# Nanobody substitutions at the interface with a nonstructural protein

The target is a nonstructural protein: MVFSVYSIRDFKSGFLAPTVEVNDAVAIRNFEHAVLNSEQSLFFSHPEDYALYLIGAYDADRGVLTPVSPVVELLTATQVFNRTTTSRITGGERDAADAL

The starting nanobody, numbered sequentially rather than by an antibody scheme: EVQLVESGGGLVQPGGSLRLSCAASGFFSSINSMGWFRQAPGQEREFVALISSISGYTDYSDSARGRFTISRDNAKNTVYLQMNSLKPEDTGVYFCAAAEFSPDNPGERSWYWGQGTQVTVSS

Predicted starting complex, target first:
């Protein structure tokens, strides 16, 4: 069985510890969940600094790790907020004069 | 399918400069990242530089950092590599590479390579 290898990239420090997931849809869902549901996290407060990358494949039958080249930026944390109407807090400064 | 066309290679003296271009054309949904790799005779292809179309972030090999600059014109789907302070060890065939991916179609990913452009730094 072949899995894909992913890493969240912090654009200020580098690639974080890699994870292995069954496919891109699972990796993207897990990243979206982490970004949207971690109000105390840097993903939430600094989404411009984080993105999910595809970096390789893992053959679990053989124990072989293979890099992809070039690496692929799948989704930024900013895109997570932009793709949903539930959003990172735009700062409780939302204009109270919004029309109904 | 995507086609990558490189240009701008040539012969240059040590210390000189070249600017490479790579244009993506054909049918594609989104070119996600583009970059440059190079290969000297008898050696493996090595990474030079990469730029993401989404974040705009750039990556360089240790040998390129400080001398080369990658940039992208998203409207033209074109990537550029400005190479300064060229050295004989920079000689090789420079390949453009691109990755196609959209989060709206997870699992649909493709990698494309150009045919290469020769860069020769005379000694």
């Amino acid at each position: 069985m072949v899995f894909s290898v992913y890493s969240i990239r912090d654009f200020k420090s580098g690639f974080l510890a890699p994870t292995v997931e069954v496919n891109d849809a699972v990796a993207i869902r897990n990243f979206e969940h982490a970004v949207l549901n971690s109000e105390q996290s840097l993903f939430f407060s600094h989404p411009e600094d984080y993105a999910l990358y595809l970096i390789g494949a893992y053959d679990a039958d053989r124990g072989v790790l293979t890099p992809v080249s070039p690496v692929v930026e799948l989704l930024t944390a900013t895109q997570v907020f932009n793709r949903t109407t539930t959003s990172r807090i735009t700062g409780g400064e939302r204009d109270a004069a919004d029309a109904l | 399918e995507v086609q990558l066309v490189e240009s701008g290679g040539g012969l240059v003296q040590p210390g000189g400069s070249l600017r490479l271009s790579c244009a993506a054309s054909g049918f594609f949904s989104s070119i996600n990242s583009m970059g440059w790799f190079r290969q000297a005779p008898g050696q493996e292809r090595e990474f030079v530089a990469l730029i993401s179309s989404i974040s705009g972030y750039t990556d360089y090999s240790d040998s390129a950092r400080g001398r080369f600059t990658i940039s992208r014109d998203n409207a033209k789907n074109t990537v550029y590599l400005q190479m300064n302070s060229l050295k004989p060890e920079d000689t090789g065939v420079y390949f453009c590479a691109a990755a196609e991916f959209s989060p709206d179609n997870p699992g649909e990913r493709s990698w494309y390579w150009g045919q290469g452009t020769q860069v020769t730094v005379s000694s």

All structures and binding outcomes here are computer predictions, not measurements.

## The CDR loops

Is W111A tolerated without loss of affinity? No, predicted affinity falls sharply. In the starting nanobody, W111 of CDR3 rests against the target's P70, and with alanine there the binder cannot be placed reliably. Aromatic rings pair well with proline, and a methyl group is probably too small to stand in. The starting sequence remains the working design.

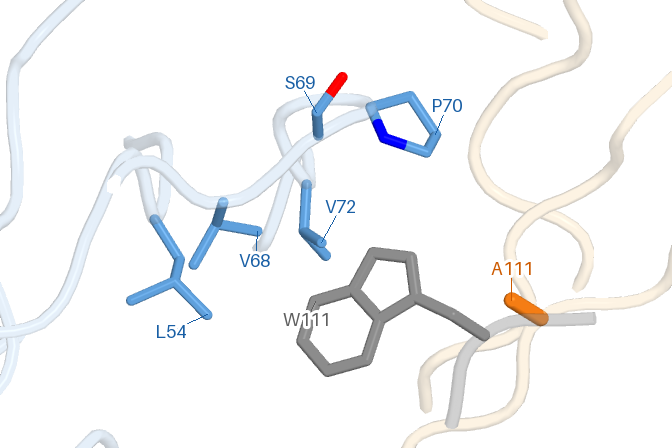
W111A near target P70 and V72, with the old side chain gray, the new one orange and target residues blue. Dashes in these pictures mark polar contacts in a single prediction; the description keeps to bonds found in a majority of the models.

Does Y57E improve recognition of the target? Yes, predicted recognition improves. In CDR2, Y57 lies against the target's F11. Glutamate keeps that contact and also reaches the target's R9, forming a salt bridge, so a polar partner for this arginine is a plausible source of the gain. Y57E joins the working design.

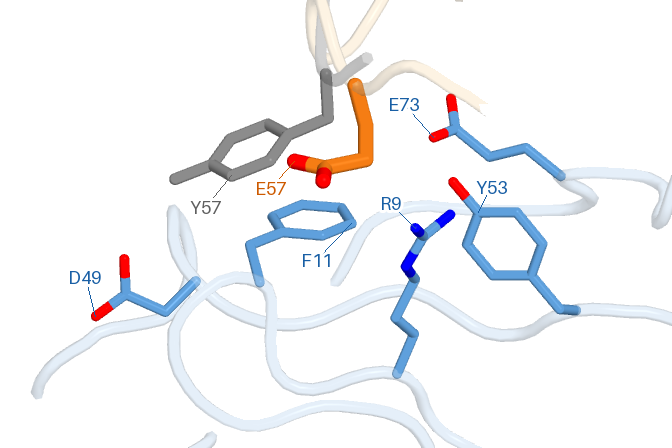
Y57E beside target R9 and F11.

Is N32F likely to improve, impair or maintain binding? It is predicted to impair binding severely. N32 of CDR1 hydrogen bonds to the backbone of the target's E73, in a strand, and the phenylalanine design has no dependable bound structure. A bulky ring without hydrogen-bonding groups probably suits an exposed backbone poorly.

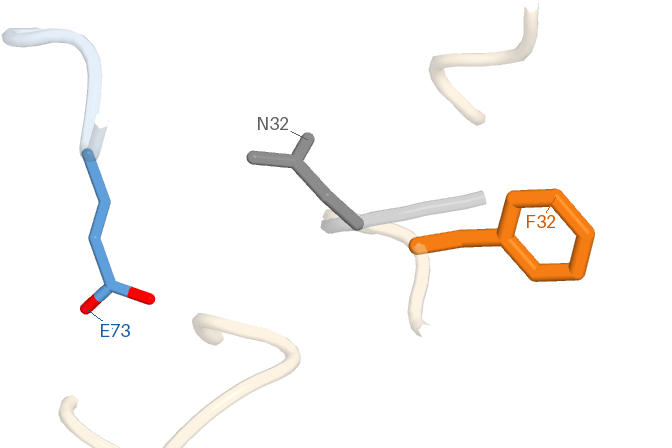
N32F laid onto the earlier design's pose, beside target E73.

If we swap in G107S, does the binder hold the target any differently? Yes, it is predicted to hold on better. Neither glycine nor serine at this CDR3 position makes a lasting contact with the target. Elsewhere, binder N32 gains a hydrogen bond to the backbone of target L74, while binder S52 settles against target E73 and binder S55 adds a backbone hydrogen bond to it. Binder P103 leaves target L75. The benefit seems indirect, perhaps because serine restricts the loop's flexibility. G107S is carried forward with Y57E.

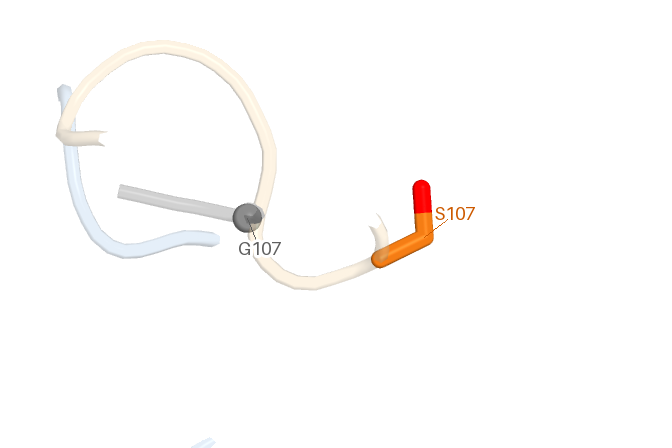
G107S, with the old binder laid onto the new pose and no target residue close enough to draw.

## CDR1 and CDR2 along the target's strands

With S107 in place, where does N32F land relative to the working design? Far below it in predicted binding. The binder's asparagine now bonds to the backbone of both E73 and L74 on the target, and phenylalanine again leaves the complex uncertain. The change in CDR3 apparently does not make this polar contact dispensable.

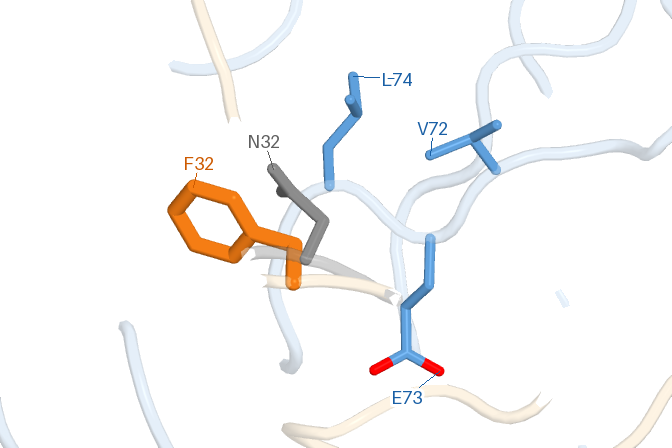
N32F laid onto the earlier design's pose, near target V72, E73 and L74.

Will the target be bound less tightly after E57L? Yes, far less tightly, by prediction. Binder E57 touches the target's R9 and F11 and pairs with the arginine's charge, whereas the leucine design finds no convincing placement. Leucine could in principle suit a phenylalanine neighbour, but its branched, nonpolar end probably fits badly beside the arginine.

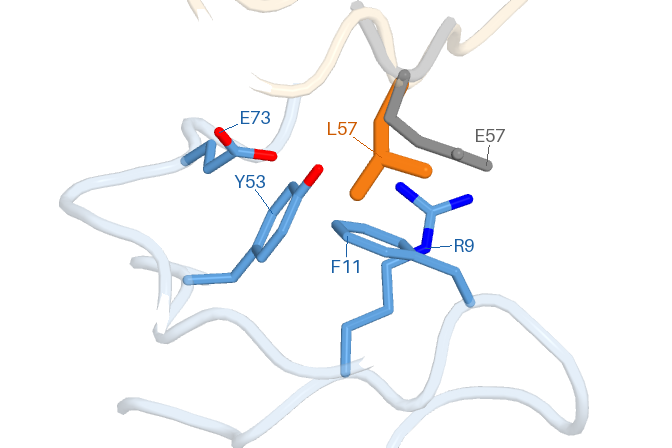
E57L laid onto the earlier design's pose, near target R9 and F11.

Can the binder take S55N without losing affinity? No, a large loss is predicted. S55 of CDR2 sits against the target's F11 and makes both side-chain and backbone hydrogen bonds with the target's E73. No reliable complex emerges with asparagine. Since asparagine can also form hydrogen bonds, the likelier problem is its size or geometry in a spot that accommodates a small hydroxyl.

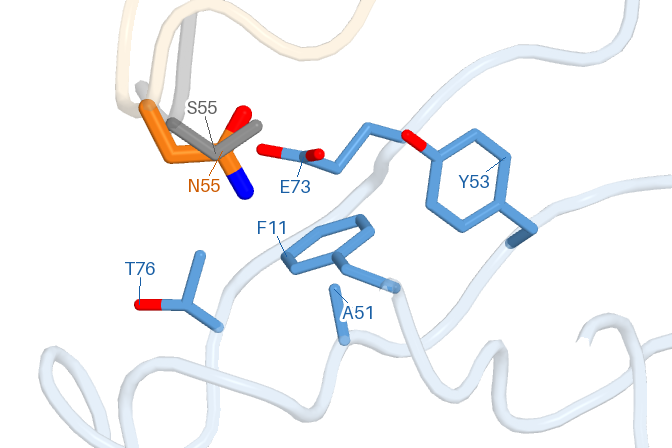
S55N laid onto the earlier design's pose, near target F11, Y53 and E73.

Does returning to tyrosine with E57Y improve recognition? No, predicted recognition worsens. Tyrosine still meets the target's F11 but gives up the contact and salt bridge with its R9. The binder also shifts, and its N32, S52 and S55 lose the extra contacts with target L74 and E73 that came with G107S. Both effects may contribute.

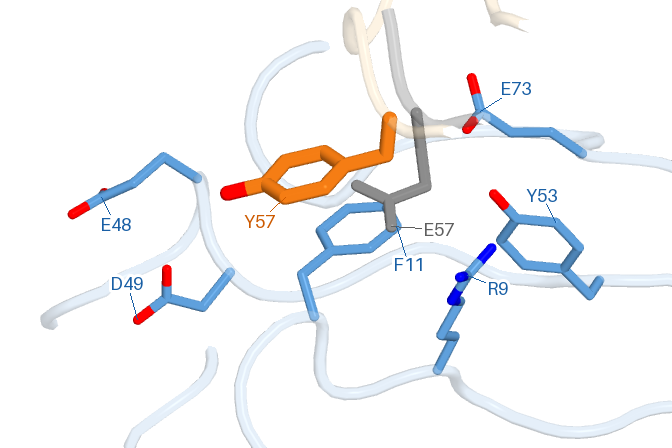
E57Y among target R9, F11 and E73.

## CDR3 and CDR1 around the target's V72 and L74

Should F101M improve, impair or maintain binding? It is expected to impair it. F101 of CDR3 covers a hydrophobic patch formed by the target's L54, V72 and L74. Methionine keeps V72 and L74 but no longer reaches L54. Although it is also nonpolar, its thin, flexible chain probably fills the space less well than a ring.

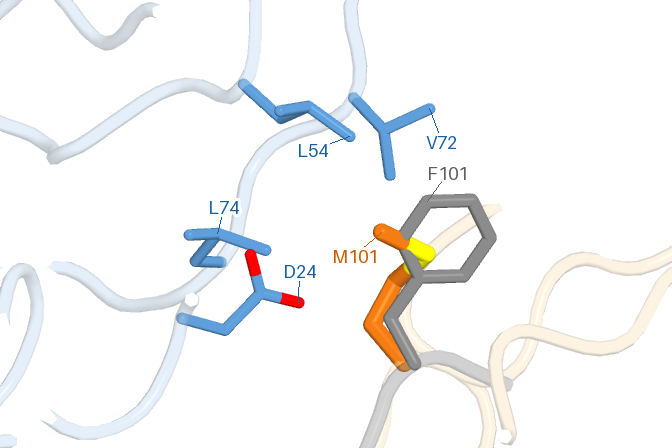
F101M beside target L54, V72 and L74.

With W111Y swapped in, does the binder's hold change? Yes, its predicted hold is much weaker. In the working design, W111 lies across the target's P70 and V72, and with tyrosine the binding arrangement is unresolved. Taken with the alanine result, this suggests that the site needs the broad double ring of tryptophan and that aromatic character alone is insufficient.

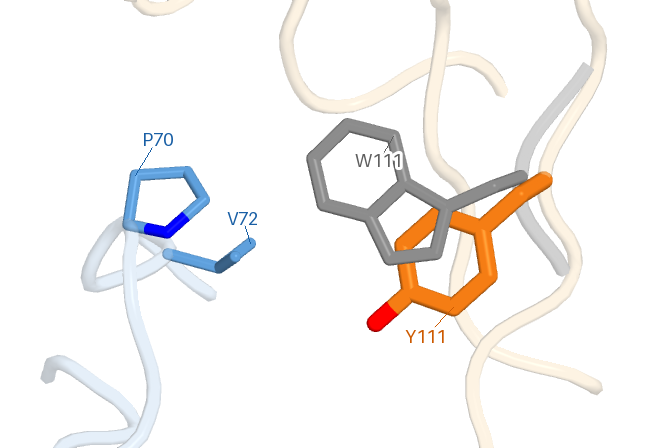
W111Y laid onto the earlier design's pose, beside target P70 and V72.

Where does R109Y stand against the working design? Its predicted binding is far lower. R109 of CDR3 forms a salt bridge with target D24, hydrogen bonds to target S4 and leans on target L54. Tyrosine trades these for contact with the target's V72 and L74, while binder F101 loses its contacts with L54 and V72. The substitution probably costs both a charge pair and the fit of a neighbouring ring.

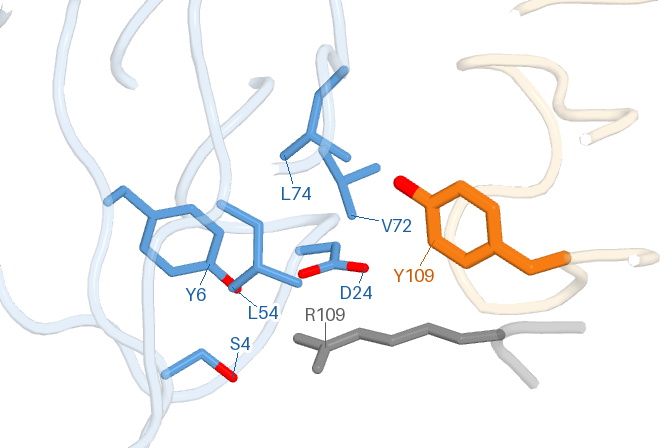
R109Y among target S4, D24, L54, V72 and L74.

Will N32K leave the target less tightly bound? Yes, the computed binding is much weaker. Binder N32 hydrogen bonds to the target's backbone at E73 and L74, and the lysine design yields no trustworthy complex. Lysine is polar, but it is long and can only donate hydrogen bonds. Since phenylalanine also fares badly, the short amide seems to be what fits.

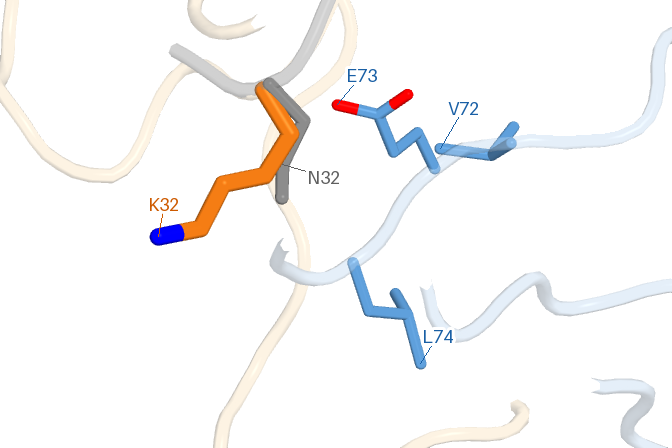
N32K laid onto the earlier design's pose, near target V72, E73 and L74.

Is A99L tolerated with affinity intact? Yes, and predicted affinity even improves. Alanine and leucine at this CDR3 position both only graze the target's V72, so direct contact does not explain the gain. Elsewhere, binder T58 gains a backbone hydrogen bond to target R9, binder P106 meets target I28, and binder S107 hydrogen bonds to target D24. The extra contacts that binder N32, S52 and S55 gained with G107S disappear. The larger side chain may reseat the loops. A99L enters the working design alongside Y57E/G107S.

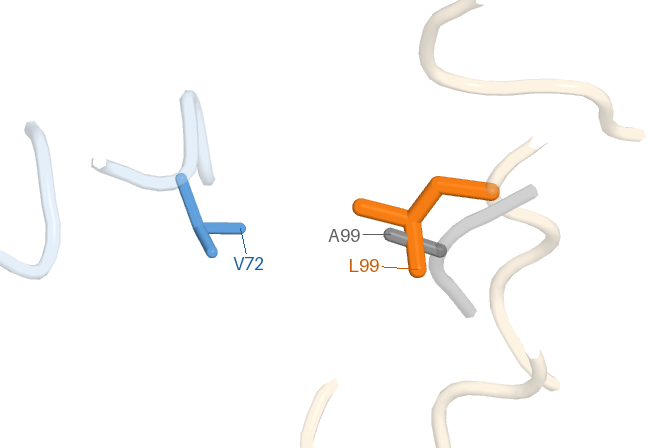
A99L beside target V72.

## The CDR2 face

Does L50P give better recognition of the target? No, predicted recognition is far worse. L50, at the start of CDR2, presses against the target's P70, and the proline design cannot be positioned with confidence. Proline has less reach and lacks a backbone NH, so it may both remove that contact and distort the binder's own strand.

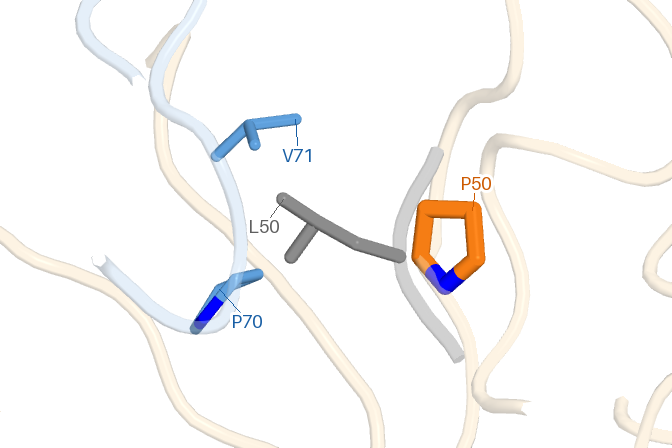
L50P laid onto the earlier design's pose, near target P70 and V71.

Would I54T improve, impair or maintain binding? It is predicted to maintain it. Both isoleucine and threonine at this CDR2 position touch Q79, in a helix of the target. The two share a branched shape, and the contact seems indifferent to their difference in polarity. With no clear gain, the working design keeps I54.

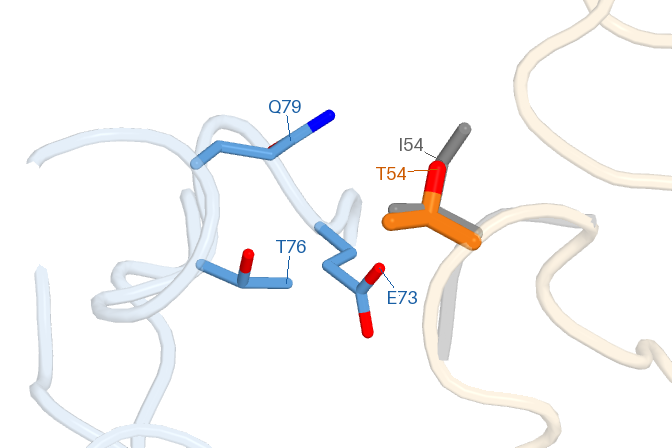
I54T near target T76 and Q79.

If S52G is swapped in, does the binder grip any differently? Yes, its modelled grip weakens. Binder S52 hydrogen bonds to target E73, while glycine makes no lasting contact. CDR3 changes too: P103 meets target L75 and R83, and D104 forms a salt bridge with that arginine, but F101 loses target V72 and S107 loses its bond to target D24. The new contacts apparently do not make up for those lost.

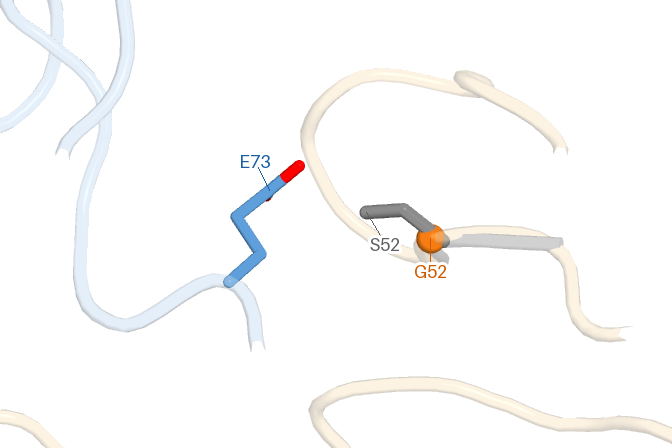
S52G beside target E73.

Now that L99 is present, where does E57Y land relative to the working design? Below it in predicted binding. Tyrosine again keeps the target's F11 and loses its R9. This time no other contacts change, which strengthens the inference that engaging the arginine matters.

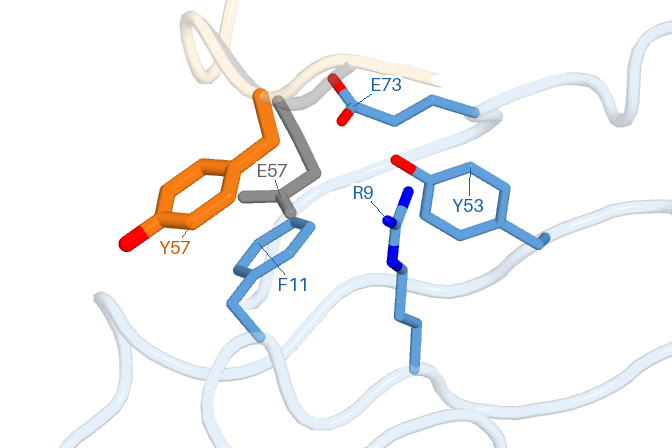
E57Y near target R9, F11 and Y53.

Will the target be held less tightly after E57Q? No, about equally tightly, by prediction. Glutamine stays against the target's R9 and F11, though the salt bridge goes, as does the backbone hydrogen bond from binder T58 to R9. The negative charge therefore seems optional. Given the leucine and tyrosine results, what probably counts is a polar side chain of this shape that reaches both residues. The working design keeps E57.

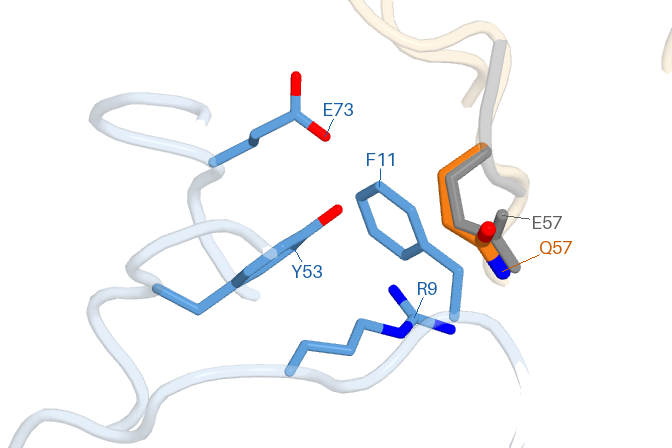
E57Q beside target R9 and F11.

## The whole interface

The best design overall is Y57E/A99L/G107S, with a confidently modelled interface and far better predicted binding than the starting nanobody.

Its sequence is: EVQLVESGGGLVQPGGSLRLSCAASGFFSSINSMGWFRQAPGQEREFVALISSISGETDYSDSARGRFTISRDNAKNTVYLQMNSLKPEDTGVYFCAALEFSPDNPSERSWYWGQGTQVTVSS

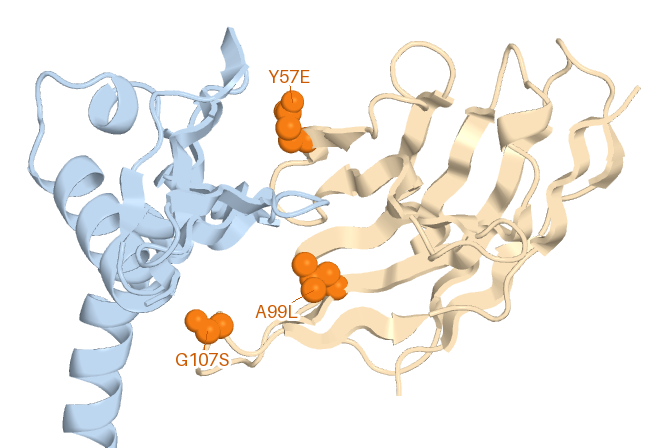
The final complex, with the target pale blue, the binder pale orange and the Y57E/A99L/G107S side chains as orange spheres.

The predictions favor a binder that covers the target's nonpolar surface with large side chains. Tryptophan at 111 and leucine at 50 meet target P70, joined by framework residues F37 and F47, and phenylalanine at 101 covers target V72 and L74. Around target E73, they favor small hydrogen-bonding residues: asparagine at 32 for the backbone, and serines at 52 and 55.

The target's R9 and D24 are best served by polar partners. Glutamate or glutamine at binder position 57 spans target R9 and F11, with binder D59 also pairing with R9, and arginine at 109 pairs with target D24. Within CDR3, leucine at 99 and serine at 107 are favored, probably for their effect on how the loops sit. Position 54 accepts isoleucine or threonine.

The substitutions to avoid, by these predictions, are those that shrink W111, remove the ring at 101 or the hydroxyl at 52, enlarge N32 or S55, or put proline at 50. The same goes for placing leucine or tyrosine at 57, or tyrosine at 109, where the binder faces a charged residue on the target.